One face of the target, an integron-associated effector binding protein domain-containing protein from bacteria, offers a binder a mixed surface. A loop rich in acidic residues and carrying an exposed phenylalanine runs into a helix. Beside it lie a second loop, with a lysine, and another helix that shows a tryptophan, a lysine and a glutamate. The binder is a nanobody, and it covers this face mostly with its second CDR. Every structure and every outcome described here is computed; nothing has been measured in a laboratory.

Target sequence: MKLYVNEIVRTNNFEDDDIMNKILGMWDTFYKNNDDYKGKVYAIYHDYESDYKGDYSLALCTEDISADKFFEVDFANSIEYKCSGKDEIANVWKRIWEDEEENKIQRKYDIDCEEYKEDGSVVIHLF

Starting binder: EVQLVESGGGLVQAGGSLRLSCVASGITIDDFPMAWYRQPPGNERDWVATILFDMTKYADSVKGRFTVSRDNAKNTLYLQMNSLEPEDTATYYCWDYISNIWGQGTLVTVSS

Structure prediction before any mutation:
């Protein structure tokens, strides 16, 4: 499916002292430009420098708000991690990183996606 | 109010060791990303090390010599600095990712 890129930032979870301004600013700009949007939002991690400790780009994407840049995504090929709400996202990423460090999983670092559903649940997709 | 207070700086000979402490108040640091930065005299602030959960990352210039850790019971972030070199001379700051708050800094001077 096509996921149109509506906002994008580049940051690093370990080294960027401006990360909060970048992430919050990306979400703020998205809703200021699309104040009536009520559909799903997808946060796509891409252009990884290396592993989860490196630089990455984060894009806010939608199915419905057309843009020149998009990702072609097949969710049938993803490994899913379900979160009942936004407050669980960090703990699920912590578990993924722990499993990766322990060689229980191997990640490609091509793209990964947080699917924000209308009911407030989130699915993390590893591709 | 969130406050970060660094301590443990001082004058040390090259090859020596110091342990810096950063005591946090007004927040609990246990799962939040915390970092050490340093500002050499006359230069910009440089990233040194980060701890996020139990995962750590270090600037290339300090890998193998510095260790970041935290003690959740004391709400304290540590930086163990070994094999110190004159280029490690700087004011060291701790930084909290969530609050975007910096400490006042502690000066480390490494003499040859």
């Amino acid at each position: 499916m096509k996921l149109y890129v509506n906002e994008i930032v580049r940051t690093n979870n370990f080294e960027d002292d401006d990360i909060m301004n970048k992430i919050l600013g990306m979400w703020d700009t998205f809703y200021k430009n699309n104040d009536d949007y009520k559909g799903k939002v997808y946060a796509i991690y891409h252009d990884y420098e290396s592993d989860y400790k490196g630089d990455y780009s984060l894009a806010l994407c939608t199915e419905d708000i057309s843009a020149d840049k998009f990702f072609e995504v097949d969710f049938a090929n993803s490994i899913e991690y379900k979160c009942s709400g936004k407050d669980e996202i960090a703990n699920v990423w912590k578990r993924i990183w722990e499993d990766e460090e322990e060689n229980k999983i191997q990640r490609k670092y091509d793209i990964d996606c947080e699917e924000y559903k209308e009911d407030g649940s989130v699915v993390i997709h590893l591709f | 109010e969130v406050q970060l207070v660094e301590s443990g700086g001082g004058l040390v000979q090259a090859g020596g060791s110091l342990r810096l402490s950063c005591v946090a108040s007004g927040i609990t640091i246990d799962d939040f990303p915390m970092a050490w930065y340093r500002q050499p005299p006359g230069n910009e602030r440089d990233w040194v090390a980060t701890i996020l959960f139990d995962m750590t990352k270090y600037a290339d210039s300090v890998k193998g010599r510095f260790t970041v850790s935290r003690d959740n019971a004391k709400n304290t972030l540590y930086l163990q600095m070994n094999s110190l070199e004159p280029e490690d001379t700087a004011t060291y700051y701790c930084w909290d990712y969530i609050s975007n708050i910096w400490g006042q800094g502690t000066l480390v001077t490494v003499s040859s």

Residues are numbered sequentially along each chain, not by an antibody scheme. In the starting model, the binder's Thr50, Leu52, Met55 and Lys57 all pack on the target's Phe14. Thr50 also hydrogen-bonds to the backbone of Phe14, and Lys57 forms a salt bridge with the target's Glu15. Binder Phe53 sits against the target's Ala90, Lys94 and Trp97, while the backbone of binder Thr56 hydrogen-bonds to the target's Lys53. Framework residues Tyr37, Trp47 and Trp102 reach the acidic loop. From the third CDR, Trp95 packs on target Asp17 and Tyr97 on target Ile19 and Met20. One awkward spot is binder Asp54, which lies near the target's Glu98, like charge facing like.

Each round changes the template, meaning the best design so far. A variant predicted to beat the template replaces it; otherwise the template stays.

What happens if the lysine beside the acidic loop becomes an acid, K57E? The substitution is predicted to be strongly deleterious, and the template stays. Lys57 pairs with target Glu15, packs on target Phe14 and Lys53, and hydrogen-bonds to the backbone of Lys53. With Glu57 the model finds no placement it trusts. A likely reason is charge: the salt bridge becomes a repulsion between two acids.

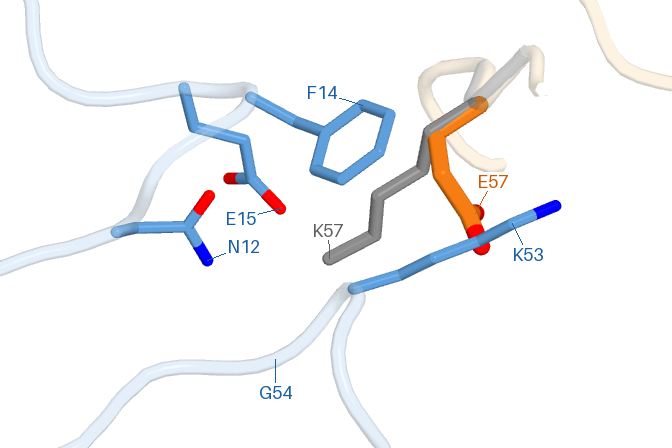
K57E, with the old side chain in gray, the new one in orange and target residues including Glu15, Phe14 and Lys53 in blue. In every panel, a dashed line is a polar contact in that particular model; the text follows the consensus of the predictions, so the two can differ.

Can Thr50 give up its hydroxyl, as in T50V? The variant is predicted to bind far more weakly, so the template is unchanged. Thr50 packs on target Phe14 and its side chain hydrogen-bonds to that residue's backbone. Valine is close in size but cannot make the hydrogen bond, which probably accounts for at least part of the loss. The variant gets no reliable pose.

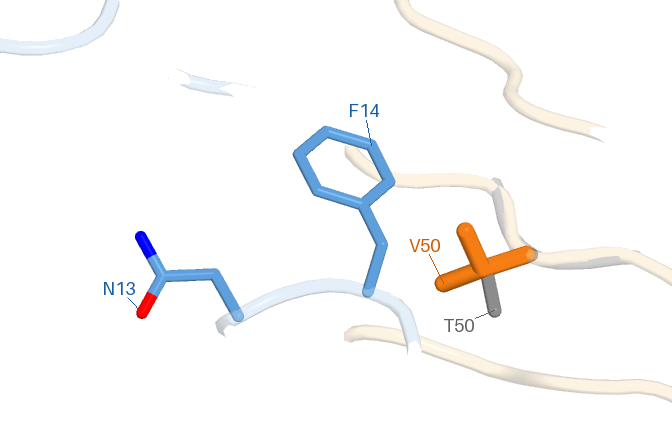
T50V beside the target's Asn13 and Phe14.

Does a greasier edge with a tyrosine in the middle help, as in D31L/F53Y/T56I? Predicted affinity decreases sharply, and the template carries on. In the template Asp31 only grazes target Lys94, Phe53 packs on Ala90, Lys94 and Trp97, and Thr56 uses its backbone to bond to target Lys53. The triple variant has no dependable pose, so no new contacts can be read. F53Y puts a polar hydroxyl on a ring that sits in a largely nonpolar spot, but the round cannot say which substitution does the harm.

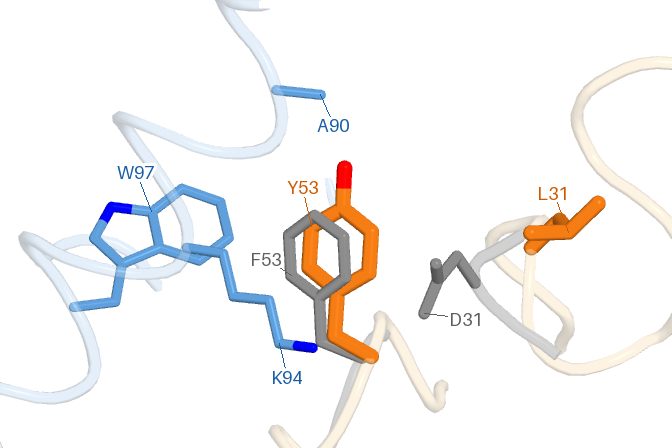
F53Y and D31L near the target's Ala90, Lys94 and Trp97.

What if two arginines enter and an aromatic leaves, L52R/F53I/Y97R? This scores far below the template, which is kept. Leu52 packs on target Phe14 and Trp97, Phe53 on Ala90, Lys94 and Trp97, and Tyr97 on Ile19 and Met20. The model cannot place the variant with confidence. Swapping nonpolar Leu52 for a charged side chain next to two aromatics is a plausible cause, though the three changes are not separated.

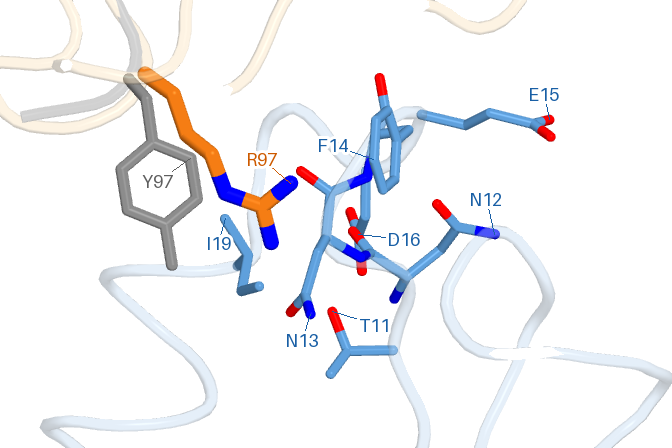
Y97R with surrounding target residues, among them Phe14, Asp16 and Ile19.

Would gentler changes in the same loop be tolerated, L52V/F53Y/T56I? The set is predicted to be highly deleterious, and the template remains. Valine keeps position 52 nonpolar but is smaller than leucine, so it may fill less of the space against target Phe14 and Trp97. F53Y and T56I are present again, however, and again no trustworthy pose emerges, so the blame stays shared.

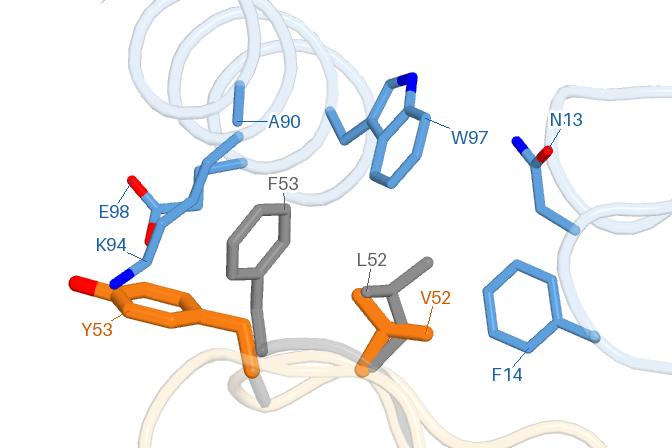
L52V and F53Y against target residues including Phe14, Lys94 and Trp97.

Can branched nonpolar side chains replace both threonines, D31T/T50I/T56V? The variant is predicted to bind much more weakly; the template holds. Like valine, isoleucine at position 50 cannot supply the side-chain hydrogen bond to the backbone of target Phe14, and that is the likeliest weakness. The contribution of the other two substitutions is unknown, since the model offers no firm pose.

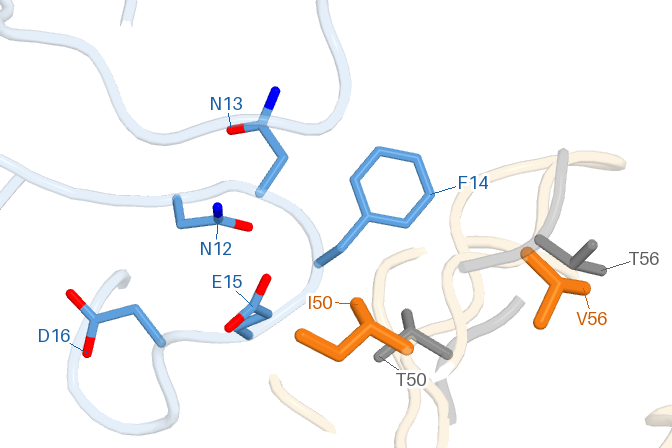
T50I and T56V near target residues including Asn13, Phe14 and Glu15.

Is any nonpolar side chain good enough at position 55, as M55I would suggest? No: the predicted loss is large, and the template stands. Met55 touches four target residues, Phe14, Tyr52, Trp97 and Glu98. Isoleucine is also nonpolar, so polarity does not explain the result. Its shorter, branched side chain may simply fill the site less well, but without a confident pose this stays a guess.

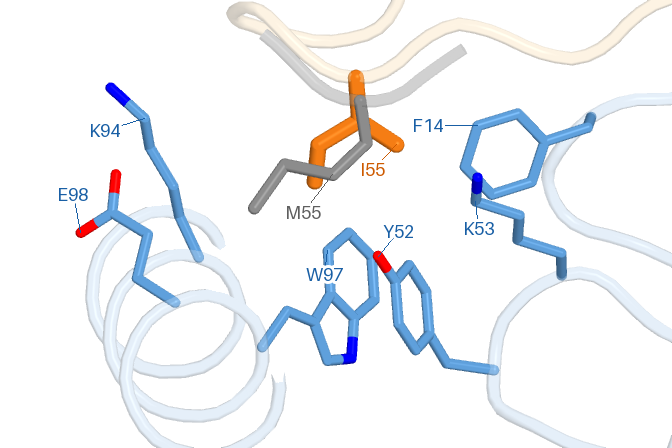
M55I among target residues including Phe14, Tyr52, Trp97 and Glu98.

What if the tyrosine in the third CDR is cut back to nothing, Y97G? Predicted affinity increases by a large margin, and this single substitution becomes the template. Tyr97 had packed on target Ile19 and Met20; Gly97 merely grazes Met20. The design therefore improves while losing contacts, and the contact list does not explain why. The safe reading is that the tyrosine's packing was not worth what it cost in the model.

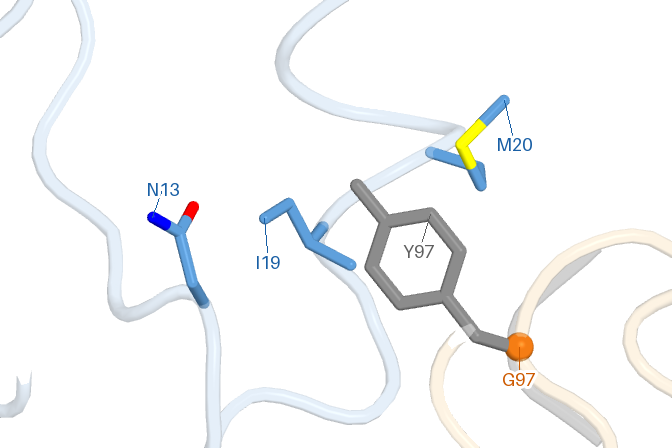
Y97G next to the target's Asn13, Ile19 and Met20.

Does it matter what sits just behind the contact surface, as in M34Q/I98E? The pair is predicted to be beneficial, and it joins Gly97 in the template. Neither Met34 nor Ile98 had a steady contact with the target. Gln34 has none either, and Glu98 of the binder only brushes target Met20. Both changes replace a nonpolar side chain with a polar or charged one, but the contacts give no reason for the gain, nor do they show which substitution brings it.

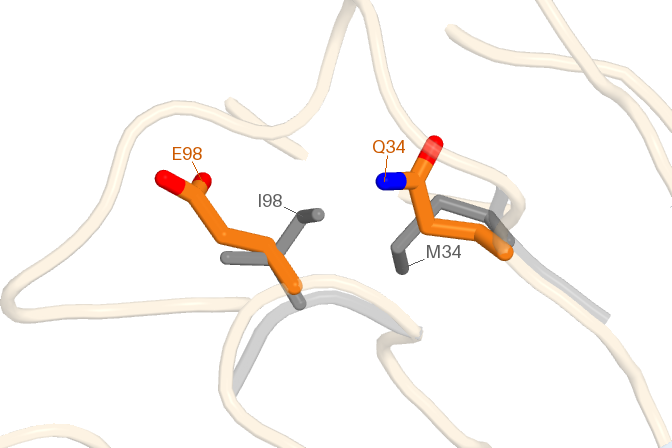
M34Q and I98E, with no target residue close enough to be drawn.

Will larger side chains over the tryptophan helix grip better, D31W/F53W/T56K? The variant scores below the template, which does not change. On paper it has more contact: Trp31 packs on target Asn91 and Lys94, and Trp53 touches Ala90, Trp93, Lys94 and Trp97, where Phe53 now touches only the last two of these. Lys56 keeps the backbone hydrogen bond to target Lys53. Extra aromatic packing evidently does not guarantee a better prediction, and the contacts do not reveal the cost.

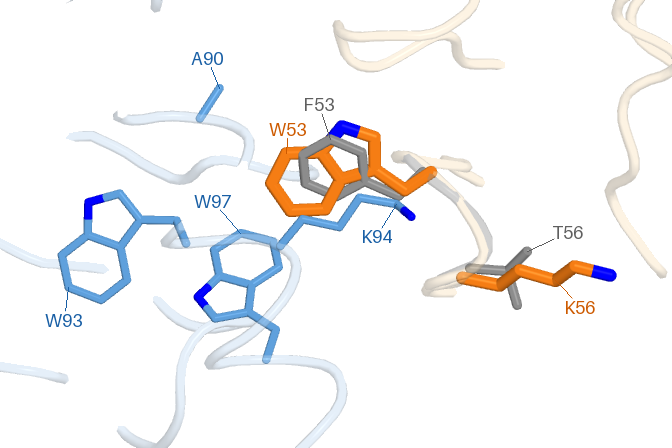
F53W and T56K facing the target's Ala90, Trp93, Lys94 and Trp97.

What do two new tyrosines do, P33Y/F53Y? They are predicted to be severely deleterious together, and the template is retained. Yet both gain contacts. Pro33 had only skimmed target Asn13, whereas Tyr33 hydrogen-bonds to its backbone and packs on it and on Ile19. Tyr53 still packs on Lys94 and Trp97 and adds a hydrogen bond to the backbone of Ala90. Nothing in these contacts accounts for the fall.

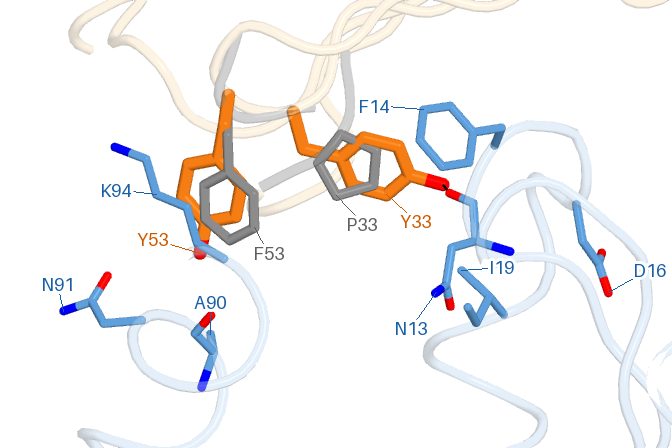
P33Y and F53Y with target residues including Asn13, Ile19, Ala90 and Lys94.

Can the third CDR's tryptophan be traded for a smaller side chain, F53Y/W95I? This pair is predicted to bind far more weakly, leaving the template in place. Trp95 packs on target Asp17, and isoleucine is smaller and lacks the aromatic ring, so some of that cover may be lost. F53Y comes along too, and with no reliable pose the two effects cannot be told apart.

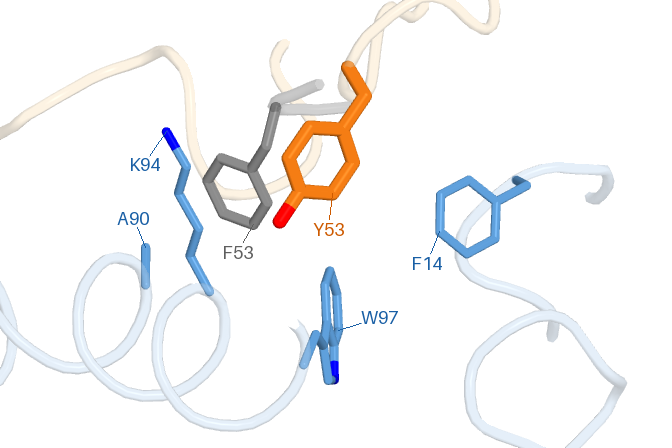
F53Y close to the target's Phe14, Ala90, Lys94 and Trp97.

Does the improved template now tolerate T50V? It does not: the predicted drop is again large, and the template is untouched. Thr50 still packs on target Phe14 and hydrogen-bonds to its backbone, and valine still cannot make that bond. The model once more fails to settle on a pose. Seeing the same result in two backgrounds strengthens the case for a hydrogen-bonding side chain here.

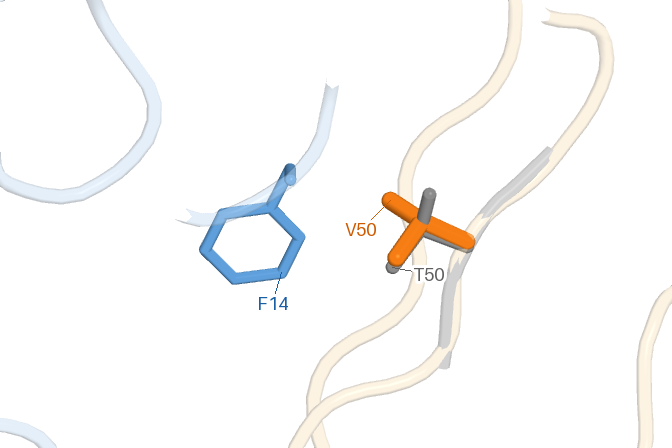
T50V at the target's Phe14.

What if positive charge is added near the acidic loop, P33R/Q34N/E98K? The variant is predicted to bind more tightly than the template and takes its place. Arg33 hydrogen-bonds to the backbone of target Asn13 and packs on Asn13 and Ile19. Asn34 has no steady target contact, and Lys98 loses the faint touch on Met20. Positive charge plausibly suits this acidic region, but the three substitutions arrive together, so Arg33 cannot claim the gain alone.

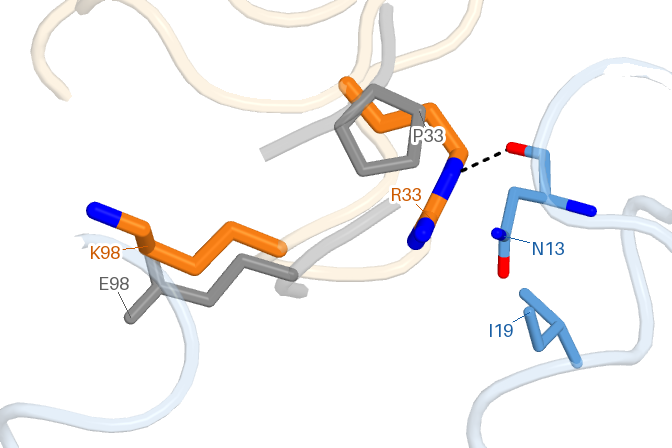
P33R and E98K near the target's Asn13 and Ile19.

Can an uncharged side chain do the arginine's work, R33Q/G97A/N100Q? Predicted affinity decreases, and the template is kept. Gln33 retains the hydrogen bond to the backbone of target Asn13 but loses the packing on Asn13 and Ile19, along with the positive charge. Ala97 grazes Met20 just as Gly97 did, while Gln100 newly packs on Met20. The losses at position 33 may outweigh that gain, though the round does not isolate them.

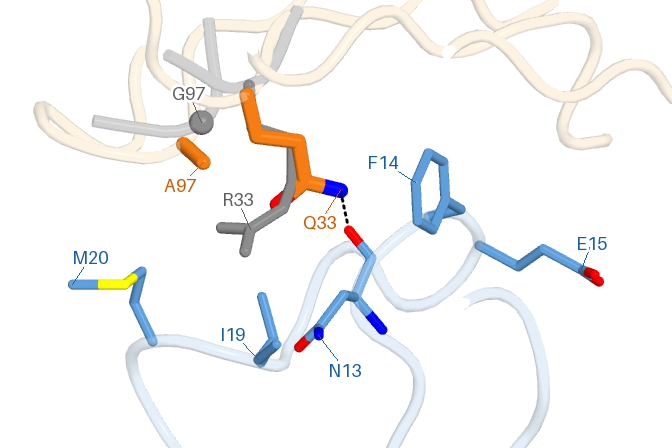
R33Q and G97A beside target residues including Asn13, Ile19 and Met20.

Is serine an acceptable stand-in for threonine, T50S/N100S? The pair is predicted to be deleterious, though not drastically, and the template survives. Ser50 keeps both the packing on target Phe14 and the hydrogen bond to its backbone. Ser100 skims Met20, where Asn100 had lightly touched Asp17 and Asn21. Arg33 shifts, gaining contacts with Phe14 and the backbone of Asp16 but no longer packing on Ile19. No single contact explains the decline.

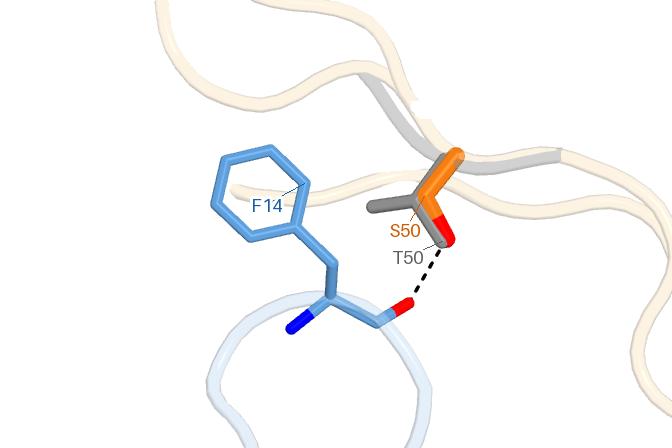
T50S at the target's Phe14.

Are near-equivalents good enough at three contact positions, D31N/R33K/F53L? This variant scores far below the template, which stays. In the current template Asp31 forms a salt bridge with target Lys94; uncharged Asn31 cannot, and has no steady contact. Lys33 hydrogen-bonds to the backbones of Asn13 and Asp16 and packs on Phe14, but leaves Ile19. Leu53 loses Ala90, although Leu52 gains packing on Asn13. The lost salt bridge is a reasonable suspect, not a proven one.

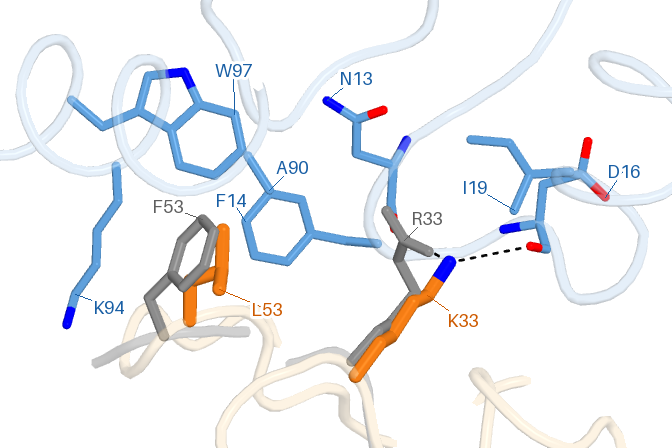
R33K and F53L with target residues including Asn13, Asp16, Lys94 and Trp97.

Finally, can position 55 carry a charge, I29L/M55R? The pair is predicted to be severely deleterious, and the template is not replaced. Met55 had packed on target Phe14, Tyr52, Trp97 and Glu98; Arg55 has no steady contact, the whole pose shifts, and the salt bridge from Asp31 to target Lys94 disappears. A charged side chain probably fits poorly between those aromatics. Position 29 touches nothing steadily before or after, so M55R is the likelier culprit.

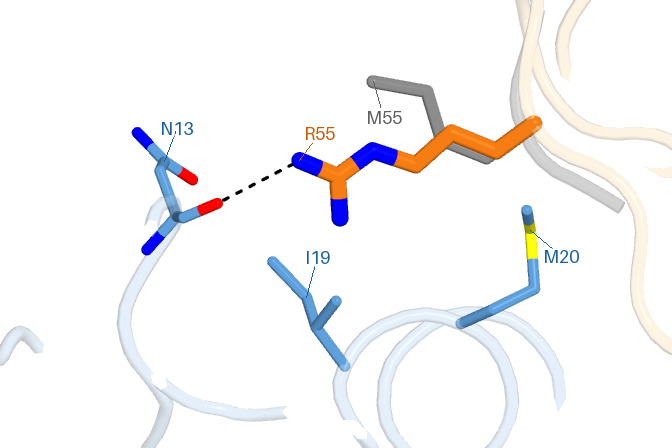
M55R, with the old binder laid onto the new pose, near the target's Asn13, Ile19 and Met20.

The best design is therefore the template formed by P33R/Q34N/E98K on top of the earlier gains. Relative to the start it carries P33R, M34N, Y97G and I98K, and it is predicted to bind far more tightly.

Final binder: EVQLVESGGGLVQAGGSLRLSCVASGITIDDFRNAWYRQPPGNERDWVATILFDMTKYADSVKGRFTVSRDNAKNTLYLQMNSLEPEDTATYYCWDGKSNIWGQGTLVTVSS

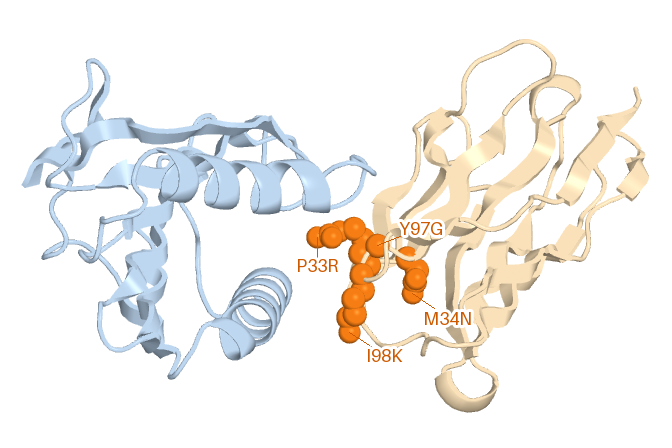
The whole final complex, target in pale blue and binder in pale orange, with the side chains that differ from the start as orange spheres.

What, then, does this target want from a binder? The predictions favor a second CDR that is largely left alone. Position 50 needs a small side chain that can hydrogen-bond to the backbone of target Phe14: valine fails twice on its own, and serine, tested with another change, costs less. Position 55 needs the long, nonpolar methionine; isoleucine fails alone, and arginine fails in a pair. Position 57 needs a positive charge to meet target Glu15, and an acid there is to be avoided.

Positions 52 and 53 look best as leucine and phenylalanine, against target Phe14, Ala90, Lys94 and Trp97. Every replacement tried there lowers the prediction, but always in company, so this advice is less certain. The same caution covers Trp95 over Asp17.

Around the edge, the predictions favor an acid at position 31 to pair with target Lys94, and arginine at position 33 near the acidic loop, both judged only from combined changes. At position 97, glycine clearly beats tyrosine. That is the broader lesson: more contact is not always better, and a side chain that touches the target can still be one the design does better without.